# Reading an Antibody Interface Edit by Edit: Acylneuraminate Cytidylyltransferase

Target, bacterial acylneuraminate cytidylyltransferase: MSAQARPKVVGIIQARMGSTRLPGKVLADIEGEPMLVRTFERSRRASSLDDLVIATTDENADAPVAELCQERGYSCFRGHPTDVLDRYYQAAKAVGAEVIVRITADCPLIDPEVVDRTVEAFLEAHPEVDFVANRWPAKRTYPIGLDVEVCSFEALERAWREAPPGYAREHVMPYLFEE

Starting antibody Fv, heavy chain (HC) and light chain (LC), each numbered sequentially from its own first residue: VH: EVQLVESGGGLIQPGGSLRLSCVVSGFTGSIYVDSWIRQAPGKGLEWVSVILYRDYTFYADSVKGRFTISRDSSQNTLYLQMNSLRAEDTAVYYCARADDLTTAWGQGTLVTVSS VL: DIQMTQSPSPLSASVGDRVTITCQASQDILSELNWYQQKPGKAPKLLIHDASTLEAGVPSRFSGSGSGTDFTFTISSLQPEDIATYYCQQGFDLPPTFGGGTKVEIK

Structure prediction before any mutation:
């Protein structure tokens, strides 16, 4: 039933060199490869994703992320340094995403099957639901390494227009989750 | 349980070179970031350098071109090569290792640059 | 580089006083700010990360708040063992940078 005119599903991995505890964490070594590379390569195995993009900032300090992307042939979008919601929105718009899958760069153990199940749950529930997360029960238990959130482009665009400055724009999905 | 021990500090003349070492023990994690931070006598803290994956390194502007951070992962040892030393480089130099759970610092090694 | 401005420095207070230290960033750093304590002759110790999250084992009299450019560190009831210099540090961008420090002394 939902296979006709399947929307373009794009994974967006946000990655910045800044980190409160681990400066440059996204490039930290994991068994010979950067954390970002581990996250990207595991995420790209998800069959539900039509494309996968790394979103970083246009600050000079984030140039190493862009350089890694260029070296590895990864799609990379550079956007606003503090408005994370805008960065996701502009990245999604630039690649024509109709469904956005938010993946954090610090998820090197991300499971492609969890990504696929989360996308399938969204597609089955849409248009009645604009947002699905695999952390529905786990949101209360573990904040690191397992976050997969899915929304429609239209919901992301509405959040981009309407979300107030601060927490909602910093963390992307809270506006959608509350609505 | 994580211990960092700096060594290689001492008295050196301006223009000289010195190599600091930091041996890390008791660390069991696989994801971490190593840094050098310094503190001039009676002054505040100044971040000096960080080393990431392979040769991905960053430096404070005050030391760029003169200092080089490196790591021997087989010996769990962090290095700071300091060249063209100046009086303003006089400080206690700390190494630090951070992961998602902890940030551990050494006790520091004093570098004095004086004629 | 992002400049971090701390005040006051120095600060004298009595045991039991509420102590407040402020830190201002030269640009928006979201909530990516740490607070360190350094006792005389010792290496710095991380107390608070992400503006308000206490490290394990840190007494509850320590707290942090703020976002954007303005941050506050508070000791609700100063104890003799809290004599130290306190530093804020931004982790938003490389290189990480520290405030000038606030030395807290007992009157």
């Amino acid at each position: 039933m939902s296979a006709q005119a399947r929307p373009k599903v794009v994974g967006i991995i946000q990655a910045r060199m800044g980190s409160t505890r681990l400066p440059g964490k996204v490039l930290a070594d994991i068994e010979g490869e950067p954390m970002l590379v581990r996250t990207f390569e595991r995420s790209r195995r998800a069959s539900s994703l039509d494309d996968l993009v790394i979103a970083t900032t246009d600050e000079n300090a984030d140039a190493p992320v862009a350089e890694l992307c260029q070296e590895r042939g990864y799609s990379c979008f550079r956007g606003h340094p503090t408005d994370v919601l805008d960065r996701y929105y502009q990245a999604a718009k630039a690649v024509g995403a109709e469904v956005i899958v938010r993946i954090t760069a610090d998820c090197p153990l991300i499971d492609p099957e969890v990504v696929d199940r989360t996308v399938e749950a969204f597609l089955e529930a849409h248009p009645e639901v604009d947002f699905v997360a695999n952390r529905w029960p786990a949101k209360r238990t573990y904040p690191i390494g397992l976050d997969v959130e899915v929304c429609s482009f239209e919901a992301l665009e509405r959040a981009w227009r309407e979300a107030p400055p601060g927490y909602a724009r910093e963390h992307v999905m809270p506006y959608l989750f509350e609505e | 349980e994580v211990q960092l021990v700096e060594s290689g500090g001492g008295l050196i003349q301006p223009g000289g070179s010195l190599r600091l070492s930091c041996v890390v023990s008791g660390f069991t994690g696989s994801i971490y970031v190593d840094s050098w931070i310094r503190q001039a006598p009676g002054k505040g803290l100044e971040w000096v350098s960080v080393i990431l994956y392979r040769d991905y390194t960053f430096y404070a502007d005050s030391v760029k071109g003169r200092f080089t951070i490196s790591r021997d992962s087989s010996q769990n040892t962090l290095y700071l090569q300091m060249n063209s030393l100046r009086a303003e480089d006089t400080a206690v130099y700390y190494c630090a290792r951070a992961d998602d759970l902890t940030t551990a610092w050494g006790q520091g090694t004093l570098v004095t640059v004086s004629s | 580089d992002i400049q971090m401005t701390q005040s006051p420095s120095p600060l004298s207070a009595s045991v039991g006083d509420r102590v407040t230290i402020t830190c201002q960033a030269s640009q928006d750093i979201l909530s990516e700010l740490n607070w360190y304590q350094q006792k005389p002759g010792k290496a710095p110790k991380l107390l608070i990360h992400d503006a308000s999250t206490l490290e394990a084992g840190v007494p509850s009299r320590f707290s942090g708040s703020g976002s954007g450019t303005d941050f506050t560190f508070t000791i609700s009831s100063l104890q003799p063992e809290d004599i130290a210099t306190y530093y804020c540090q931004q982790g938003f961008d490389l290189p990480p940078t520290f405030g000038g420090g606030t030395k807290v002394e007992i009157k």

The structures here are computed models, and the binding outcomes are estimates drawn from predicted interface scores; none of it has been measured.

## CDR-H2 and the light-chain loops

The first candidate carries one edit, HC threonine 57 to serine. It is predicted to be a better binder than the starting design. Residue 57 sits in CDR-H2, yet neither the threonine nor the serine holds a steady contact with the target. The one recorded change is nearby: HC Leu52 now also packs against target Leu27. The contacts at position 57 itself don't explain the gain. The edit is kept, and this candidate becomes the baseline.

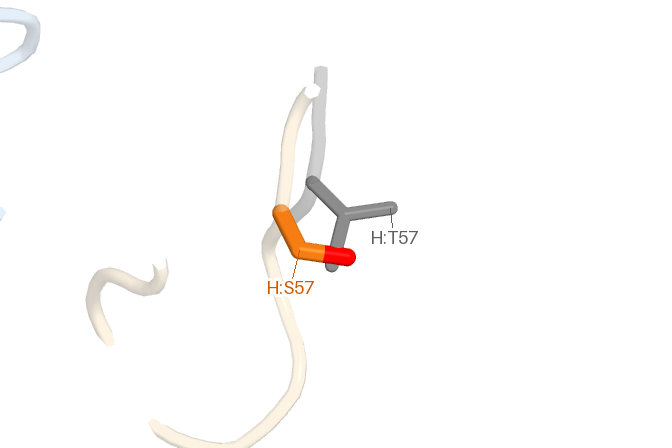
HC threonine 57 to serine, with the old side chain in gray and the new one in orange; target residues are shown in blue in these close-ups, but none is near enough to be drawn here. Only one of the repeated predictions is pictured each time, with dashes for its possible hydrogen bonds; the description keeps to bonds found in a majority of the models.

The next candidate pairs LC aspartate 50 to lysine with LC leucine 94 to tyrosine. Following these edits, the binder is predicted to bind the target much more weakly. In CDR-L2, Asp50 hydrogen-bonds to target Thr20 and packs against it, while Lys50 only grazes that residue. In CDR-L3, Tyr94 keeps leucine's packing on target Met17 and Pro23, and adds Gly24 along with hydrogen bonds to the backbone of Pro23 and Gly24. LC Pro96 loses its contact with Pro23. The lost Thr20 hydrogen bond plausibly hurts, but the two edits are not separated. The baseline stays.

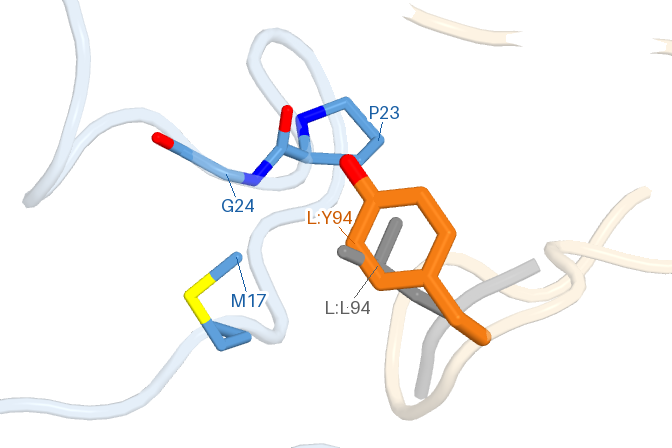
LC leucine 94 to tyrosine, with target Met17, Pro23 and Gly24.

Now take LC leucine 30 to serine together with LC phenylalanine 92 to glutamine. After these edits, the binder is expected to show a large loss in affinity relative to the baseline. In CDR-L1, Leu30 packs on target Thr82 and Glu170; Ser30 trades this for a hydrogen bond to Glu170. In CDR-L3, Gln92 keeps the backbone hydrogen bond to target Arg16 but gives up the phenylalanine's packing on Arg16 and Thr82. HC Val33 also loses Pro23. A likely reason is that two small or polar side chains replace two apolar ones, though the pair cannot tell us which matters more. The baseline is unchanged.

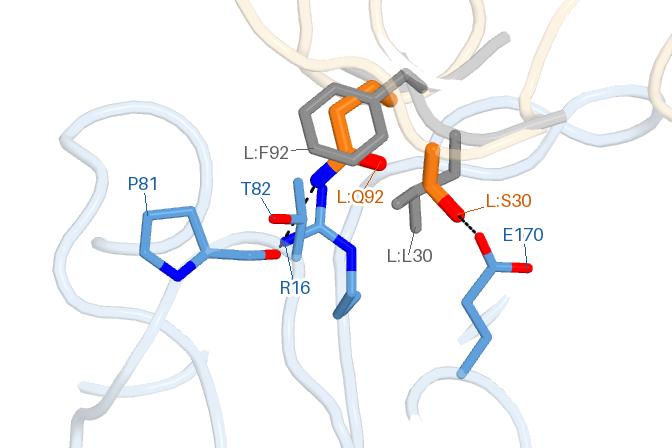
LC phenylalanine 92 to glutamine and LC leucine 30 to serine, with target Arg16, Pro81, Thr82 and Glu170.

The next candidate combines HC phenylalanine 58 to serine with LC phenylalanine 92 to tyrosine. It is likely a much poorer binder than the baseline, according to the prediction. Phe58, in CDR-H2, packs on target Met17 and Pro64, and Ser58 has no steady contact at all. Tyr92 retains the contacts with Arg16 and Thr82 and gains packing and a hydrogen bond at target Glu59. Elsewhere, HC Tyr56 loses its hydrogen bond to target Glu67, and LC Leu94 loses Met17. The missing apolar bulk at HC 58 is the more visible deficit, but tyrosine 92 is not cleared by this test. The baseline stands.

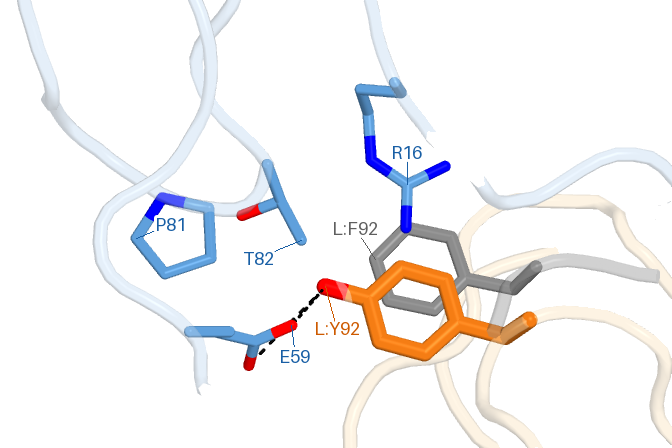
LC phenylalanine 92 to tyrosine, with target Arg16, Glu59, Pro81 and Thr82.

## CDR-H2 against the Gly24 to Leu27 stretch

Two CDR-H2 edits come together here: HC leucine 52 to glutamate and HC tyrosine 56 to histidine. Following them, the binder is predicted to bind the target much more weakly. In the baseline, Leu52 packs on target Gly24 and Leu27, while Tyr56 packs on Leu27 and Pro64 and hydrogen-bonds to Glu67. The model does not place either new side chain reliably, so there are no new contacts to interpret. Putting a charge where leucine makes apolar contacts is a plausible problem, but histidine may contribute too. The baseline remains.

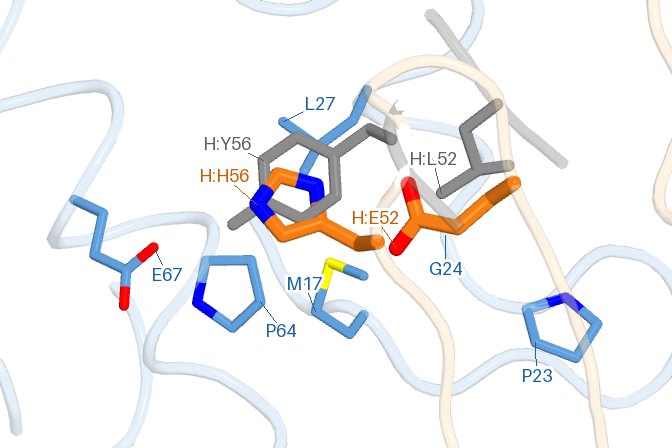
HC leucine 52 to glutamate and HC tyrosine 56 to histidine, with target Met17, Pro23, Gly24, Leu27, Pro64 and Glu67.

The following candidate has a single edit, HC leucine 52 to phenylalanine. After it, the binder is expected to show a large loss in affinity relative to the baseline. Phe52 packs on target Met17 instead of Gly24 and Leu27. Its neighbor HC Tyr53 loses a backbone-to-backbone hydrogen bond with Leu27 and its packing on Gly32 and Glu33. Because this edit stands alone, the loss belongs to it. The likely reading is that the larger aromatic ring does not fit where leucine does, and disturbs the loop around it. The baseline stays.

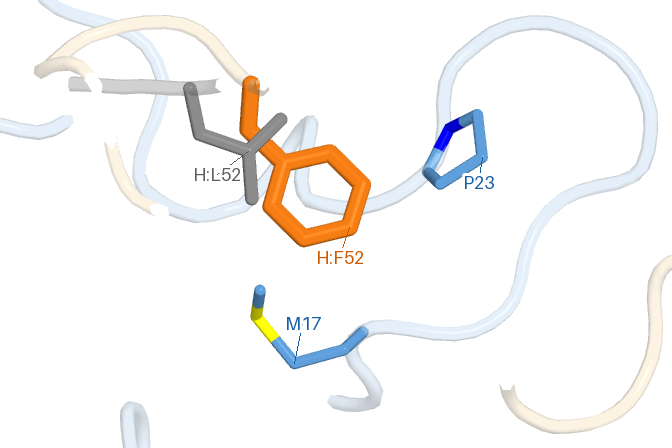
HC leucine 52 to phenylalanine, the old binder laid onto the new pose, with target Met17 and Pro23.

Next come HC tyrosine 32 to tryptophan and HC tyrosine 56 to aspartate. This candidate is likely a much poorer binder than the baseline, as modelled. Position 32, in CDR-H1, is marginal either way: the tyrosine brushes target Ala28, the tryptophan Leu22. At 56 the change is larger, since aspartate keeps none of tyrosine's contacts with Leu27, Pro64 and Glu67. HC Leu52 moves from Gly24 and Leu27 to Pro23, HC Tyr53 picks up Gly24 and Lys25, and HC Ile31 loses Met35. An acidic side chain near target Glu67 is probably unwelcome, but the edits are not tested separately. The baseline holds.

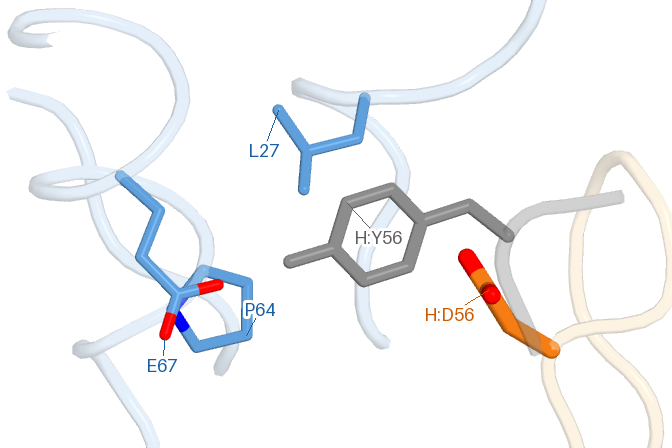
HC tyrosine 56 to aspartate, with target Leu27, Pro64 and Glu67.

## CDR-H3 around Arg21

This candidate joins HC phenylalanine 58 to leucine with HC leucine 101 to arginine. Following these edits, the binder is predicted to bind the target more strongly. Leu58 touches Met17 and Pro64 only lightly, where phenylalanine packed on both. In CDR-H3, residue 101 goes from a slight contact with target Arg21 to a backbone hydrogen bond with it. HC Tyr53 gains Leu27 but loses Gly32, HC Tyr56 loses its hydrogen bond to Glu67, and HC Asp100 loses its salt bridge with target Lys25. With losses this numerous, the contacts don't account for the gain. Both edits are carried forward in a new baseline.

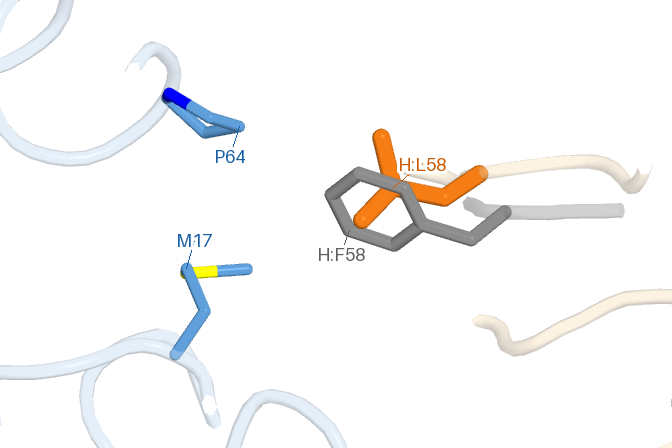
HC phenylalanine 58 to leucine, with target Met17 and Pro64.

Now HC serine 30 to glycine is combined with HC threonine 102 to glutamate. After these edits, the binder is expected to show a gain in affinity over the baseline. In CDR-H1, Ser30 only brushes target Asp29, and Gly30 has no steady contact. In CDR-H3, residue 102 stays at the edge of target Arg21 before and after. HC Ala98 gains Leu22, while LC Glu32 loses its packing on Thr20. A negative charge near Arg21 may help, though the pair leaves this unproven. Both edits are kept, and the baseline moves again.

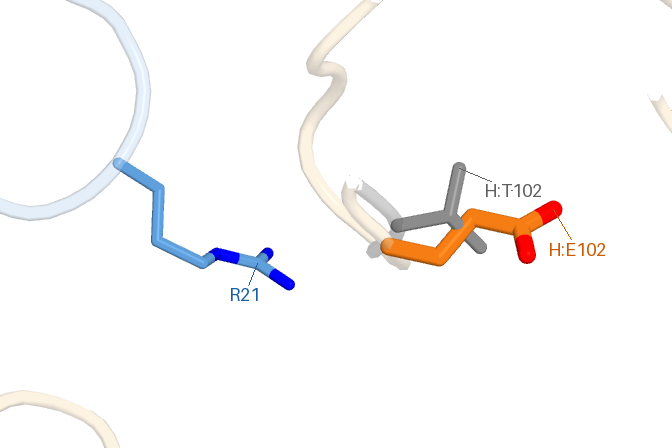
HC threonine 102 to glutamate, with target Arg21.

## CDR-L3 and CDR-H3 together

A single edit follows: LC aspartate 93 to glutamate. The candidate is likely on par with the baseline, by prediction. Asp93 lies close to target Glu59 and Asp62, which carry the same charge. Glu93 remains near Glu59 and packs on Ala61, while LC Pro96 loses Pro23. Since the charge is unchanged, a similar result is unsurprising. The baseline is retained.

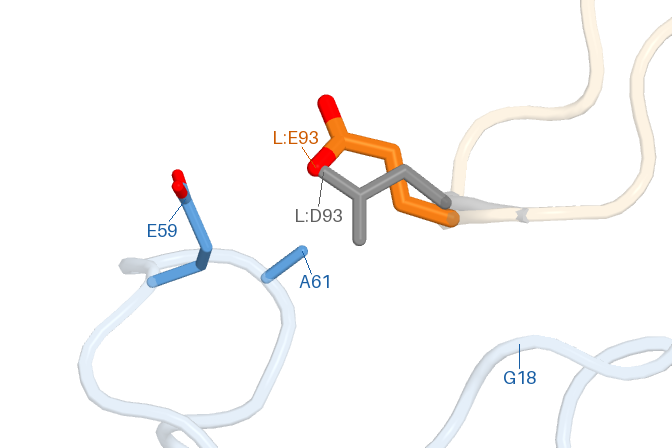
LC aspartate 93 to glutamate, with target Gly18, Glu59 and Ala61.

The next pair is HC aspartate 99 to alanine and LC glycine 91 to lysine. Following these edits, the binder is predicted to bind the target much more weakly. HC Asp99 makes a backbone hydrogen bond to target Arg21, and Ala99 only grazes it. LC Gly91 shares a backbone-to-backbone hydrogen bond with target Ser19; Lys91 instead packs on Thr20 and hydrogen-bonds to its backbone through the side chain. LC His49 gains a hydrogen bond to Arg21 and HC Ile31 gains Lys25, but LC Asn34 loses its hydrogen bond to Thr20, HC Val33 loses Pro23 and HC Tyr53 loses Glu33. Replacing glycine with a long, charged side chain may disturb this close contact, but the loss cannot be assigned to either edit. The baseline stays.

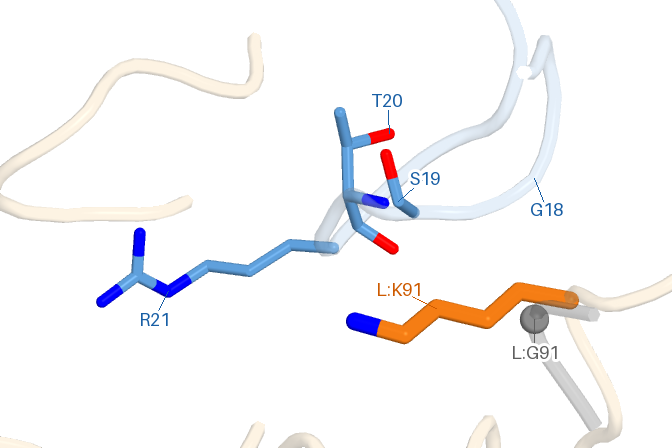
LC glycine 91 to lysine, with target Gly18, Ser19, Thr20 and Arg21.

Another cross-chain pair is HC threonine 103 to histidine with LC phenylalanine 92 to glutamine. After these edits, the binder is expected to show a large loss in affinity relative to the baseline. His103 gains a hydrogen bond to the backbone of target Arg21. Gln92 keeps the backbone hydrogen bond to Arg16 and adds one from its side chain to the backbone of Pro81, but loses phenylalanine's packing on Arg16, Pro81 and Thr82. HC Arg54 also loses Gly32. New hydrogen bonds do not seem to make up for the lost aromatic packing, although histidine 103 could share the blame. The baseline is unchanged.

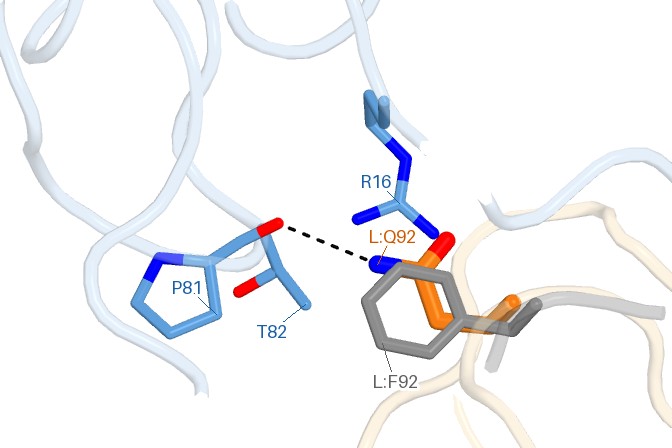
LC phenylalanine 92 to glutamine, with target Arg16, Pro81 and Thr82.

## Apolar contacts and the Lys25 salt bridge

HC leucine 52 to phenylalanine returns, now alongside LC leucine 94 to serine. This candidate is likely a much poorer binder than the baseline, as computed. Leu52 packs on target Gly24 and Leu27, and LC Leu94 on Met17 and Pro23. Neither replacement is placed with confidence, so its contacts can't be read. Phenylalanine 52 already did badly alone on an earlier baseline; what serine adds is unknown, though it offers much less apolar surface. The baseline stays.

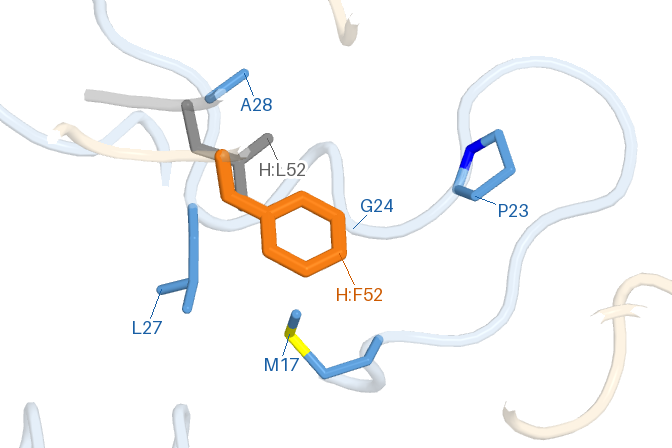
HC leucine 52 to phenylalanine, with target Met17, Pro23, Gly24, Leu27 and Ala28.

The next edits are HC tyrosine 56 to isoleucine and HC aspartate 100 to threonine. Following them, the binder is predicted to bind the target much more weakly. Tyr56 packs on target Leu27, which isoleucine barely reaches. Asp100 makes a backbone hydrogen bond to Arg21 and a salt bridge with Lys25; Thr100 only skims Arg21 and Leu22. HC Arg54 also loses a hydrogen bond to the backbone of Gly32. Threonine has no charge to pair with Lys25, a probable part of the loss, but isoleucine 56 is changed at the same time. The baseline remains.

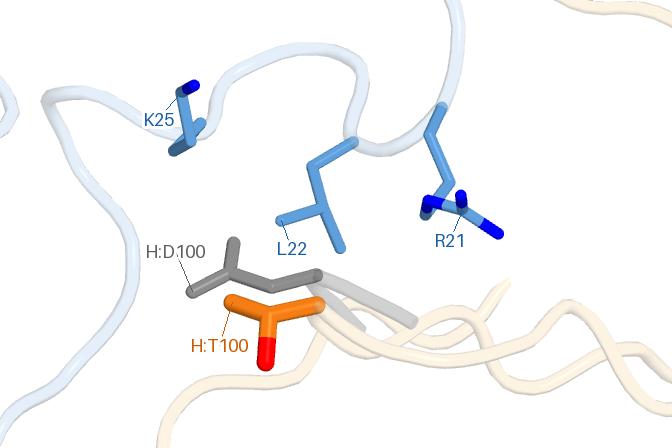
HC aspartate 100 to threonine, with target Arg21, Leu22 and Lys25.

A lone edit returns to CDR-H2: HC leucine 52 to isoleucine. After it, the binder is expected to show a large loss in affinity relative to the baseline. Ile52 still packs on Gly24 and Leu27, and LC His49 even gains a hydrogen bond to Arg21. However, HC Arg54 loses its salt bridge with target Glu33, which may be part of the cost. The contacts at 52 itself don't explain so large a drop. The baseline stands.

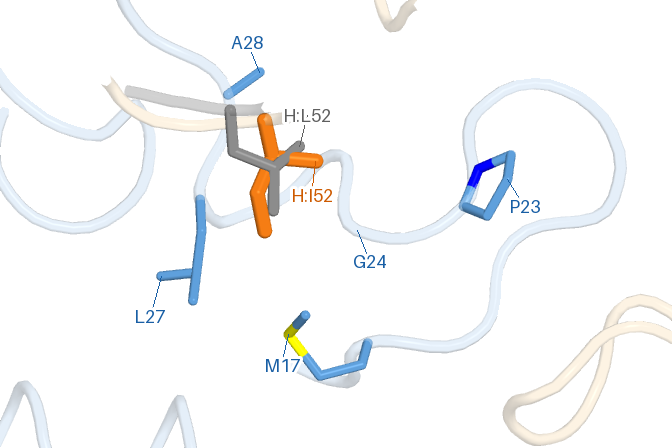
HC leucine 52 to isoleucine, with target Met17, Pro23, Gly24, Leu27 and Ala28.

The same swap is then made on the other chain, LC leucine 30 to isoleucine. This candidate is likely a poorer binder than the baseline, by prediction. Ile30 keeps the packing on Thr82 and Glu170, and LC Glu32 regains Thr20. Nothing in the contacts accounts for the loss. The baseline is kept.

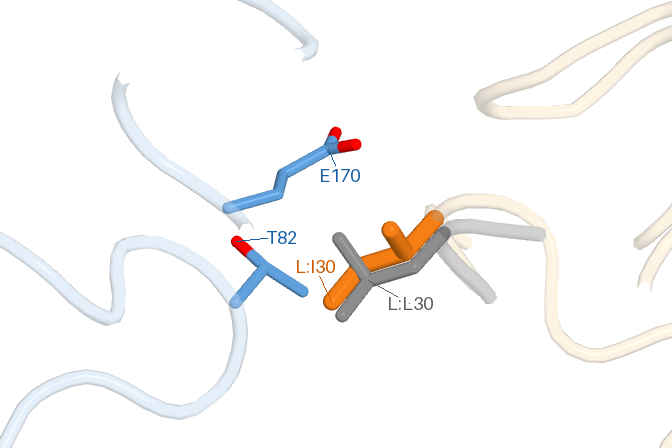
LC leucine 30 to isoleucine, with target Thr82 and Glu170.

## The whole interface

The overall best is therefore the candidate that introduced glycine 30 and glutamate 102. It carries five HC edits relative to the start (glycine 30, serine 57, leucine 58, arginine 101 and glutamate 102) and is predicted to bind far better than the starting design.

Final design, HC and LC: VH: EVQLVESGGGLIQPGGSLRLSCVVSGFTGGIYVDSWIRQAPGKGLEWVSVILYRDYSLYADSVKGRFTISRDSSQNTLYLQMNSLRAEDTAVYYCARADDRETAWGQGTLVTVSS VL: DIQMTQSPSPLSASVGDRVTITCQASQDILSELNWYQQKPGKAPKLLIHDASTLEAGVPSRFSGSGSGTDFTFTISSLQPEDIATYYCQQGFDLPPTFGGGTKVEIK

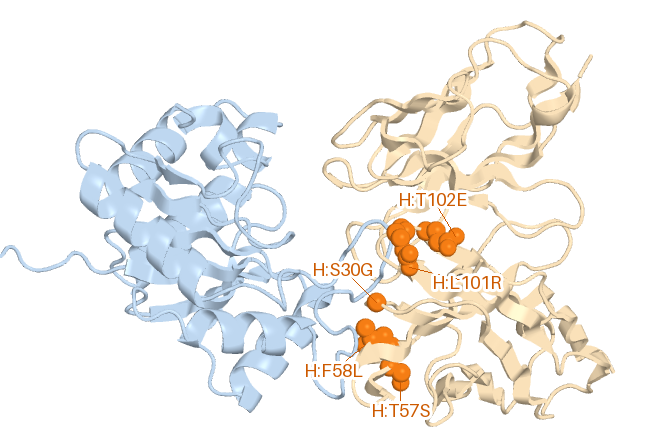
The whole final complex, target in pale blue and binder in pale orange, with the side chains that differ from the start as orange spheres.

What does this target want from a binder? The predictions favor leucine at HC 52, against target Gly24 and Leu27. This is the firmest lesson, because phenylalanine and isoleucine each fail there alone, and glutamate fails in a pair. Leucine is also favored at LC 30, beside Thr82 and Glu170: isoleucine alone is worse, and serine fares badly in a pair.

Other lessons are more tentative. Tyrosine looks preferable at HC 56, where histidine, aspartate and isoleucine all appear in much weaker candidates, but always with a second edit. The same caution applies to phenylalanine at LC 92, against Arg16, Pro81 and Thr82, and to leucine at LC 94, against Met17 and Pro23. At HC 58, leucine is acceptable in an improved pair, while serine appears in a poor one.

Around the basic residues Arg21 and Lys25, the predictions lean toward keeping HC Asp99 and Asp100, and glutamate 102 arrives with a gain. Charge is not the whole story, since arginine 101 also arrives with one. Keeping LC Asp50 by Thr20 and LC Gly91 by Ser19 seems prudent, and LC 93 accepts either acid.

What the predictions advise against is resizing or reshaping HC Leu52, placing polar side chains in the apolar contacts, and counting on a new hydrogen bond to repay lost packing.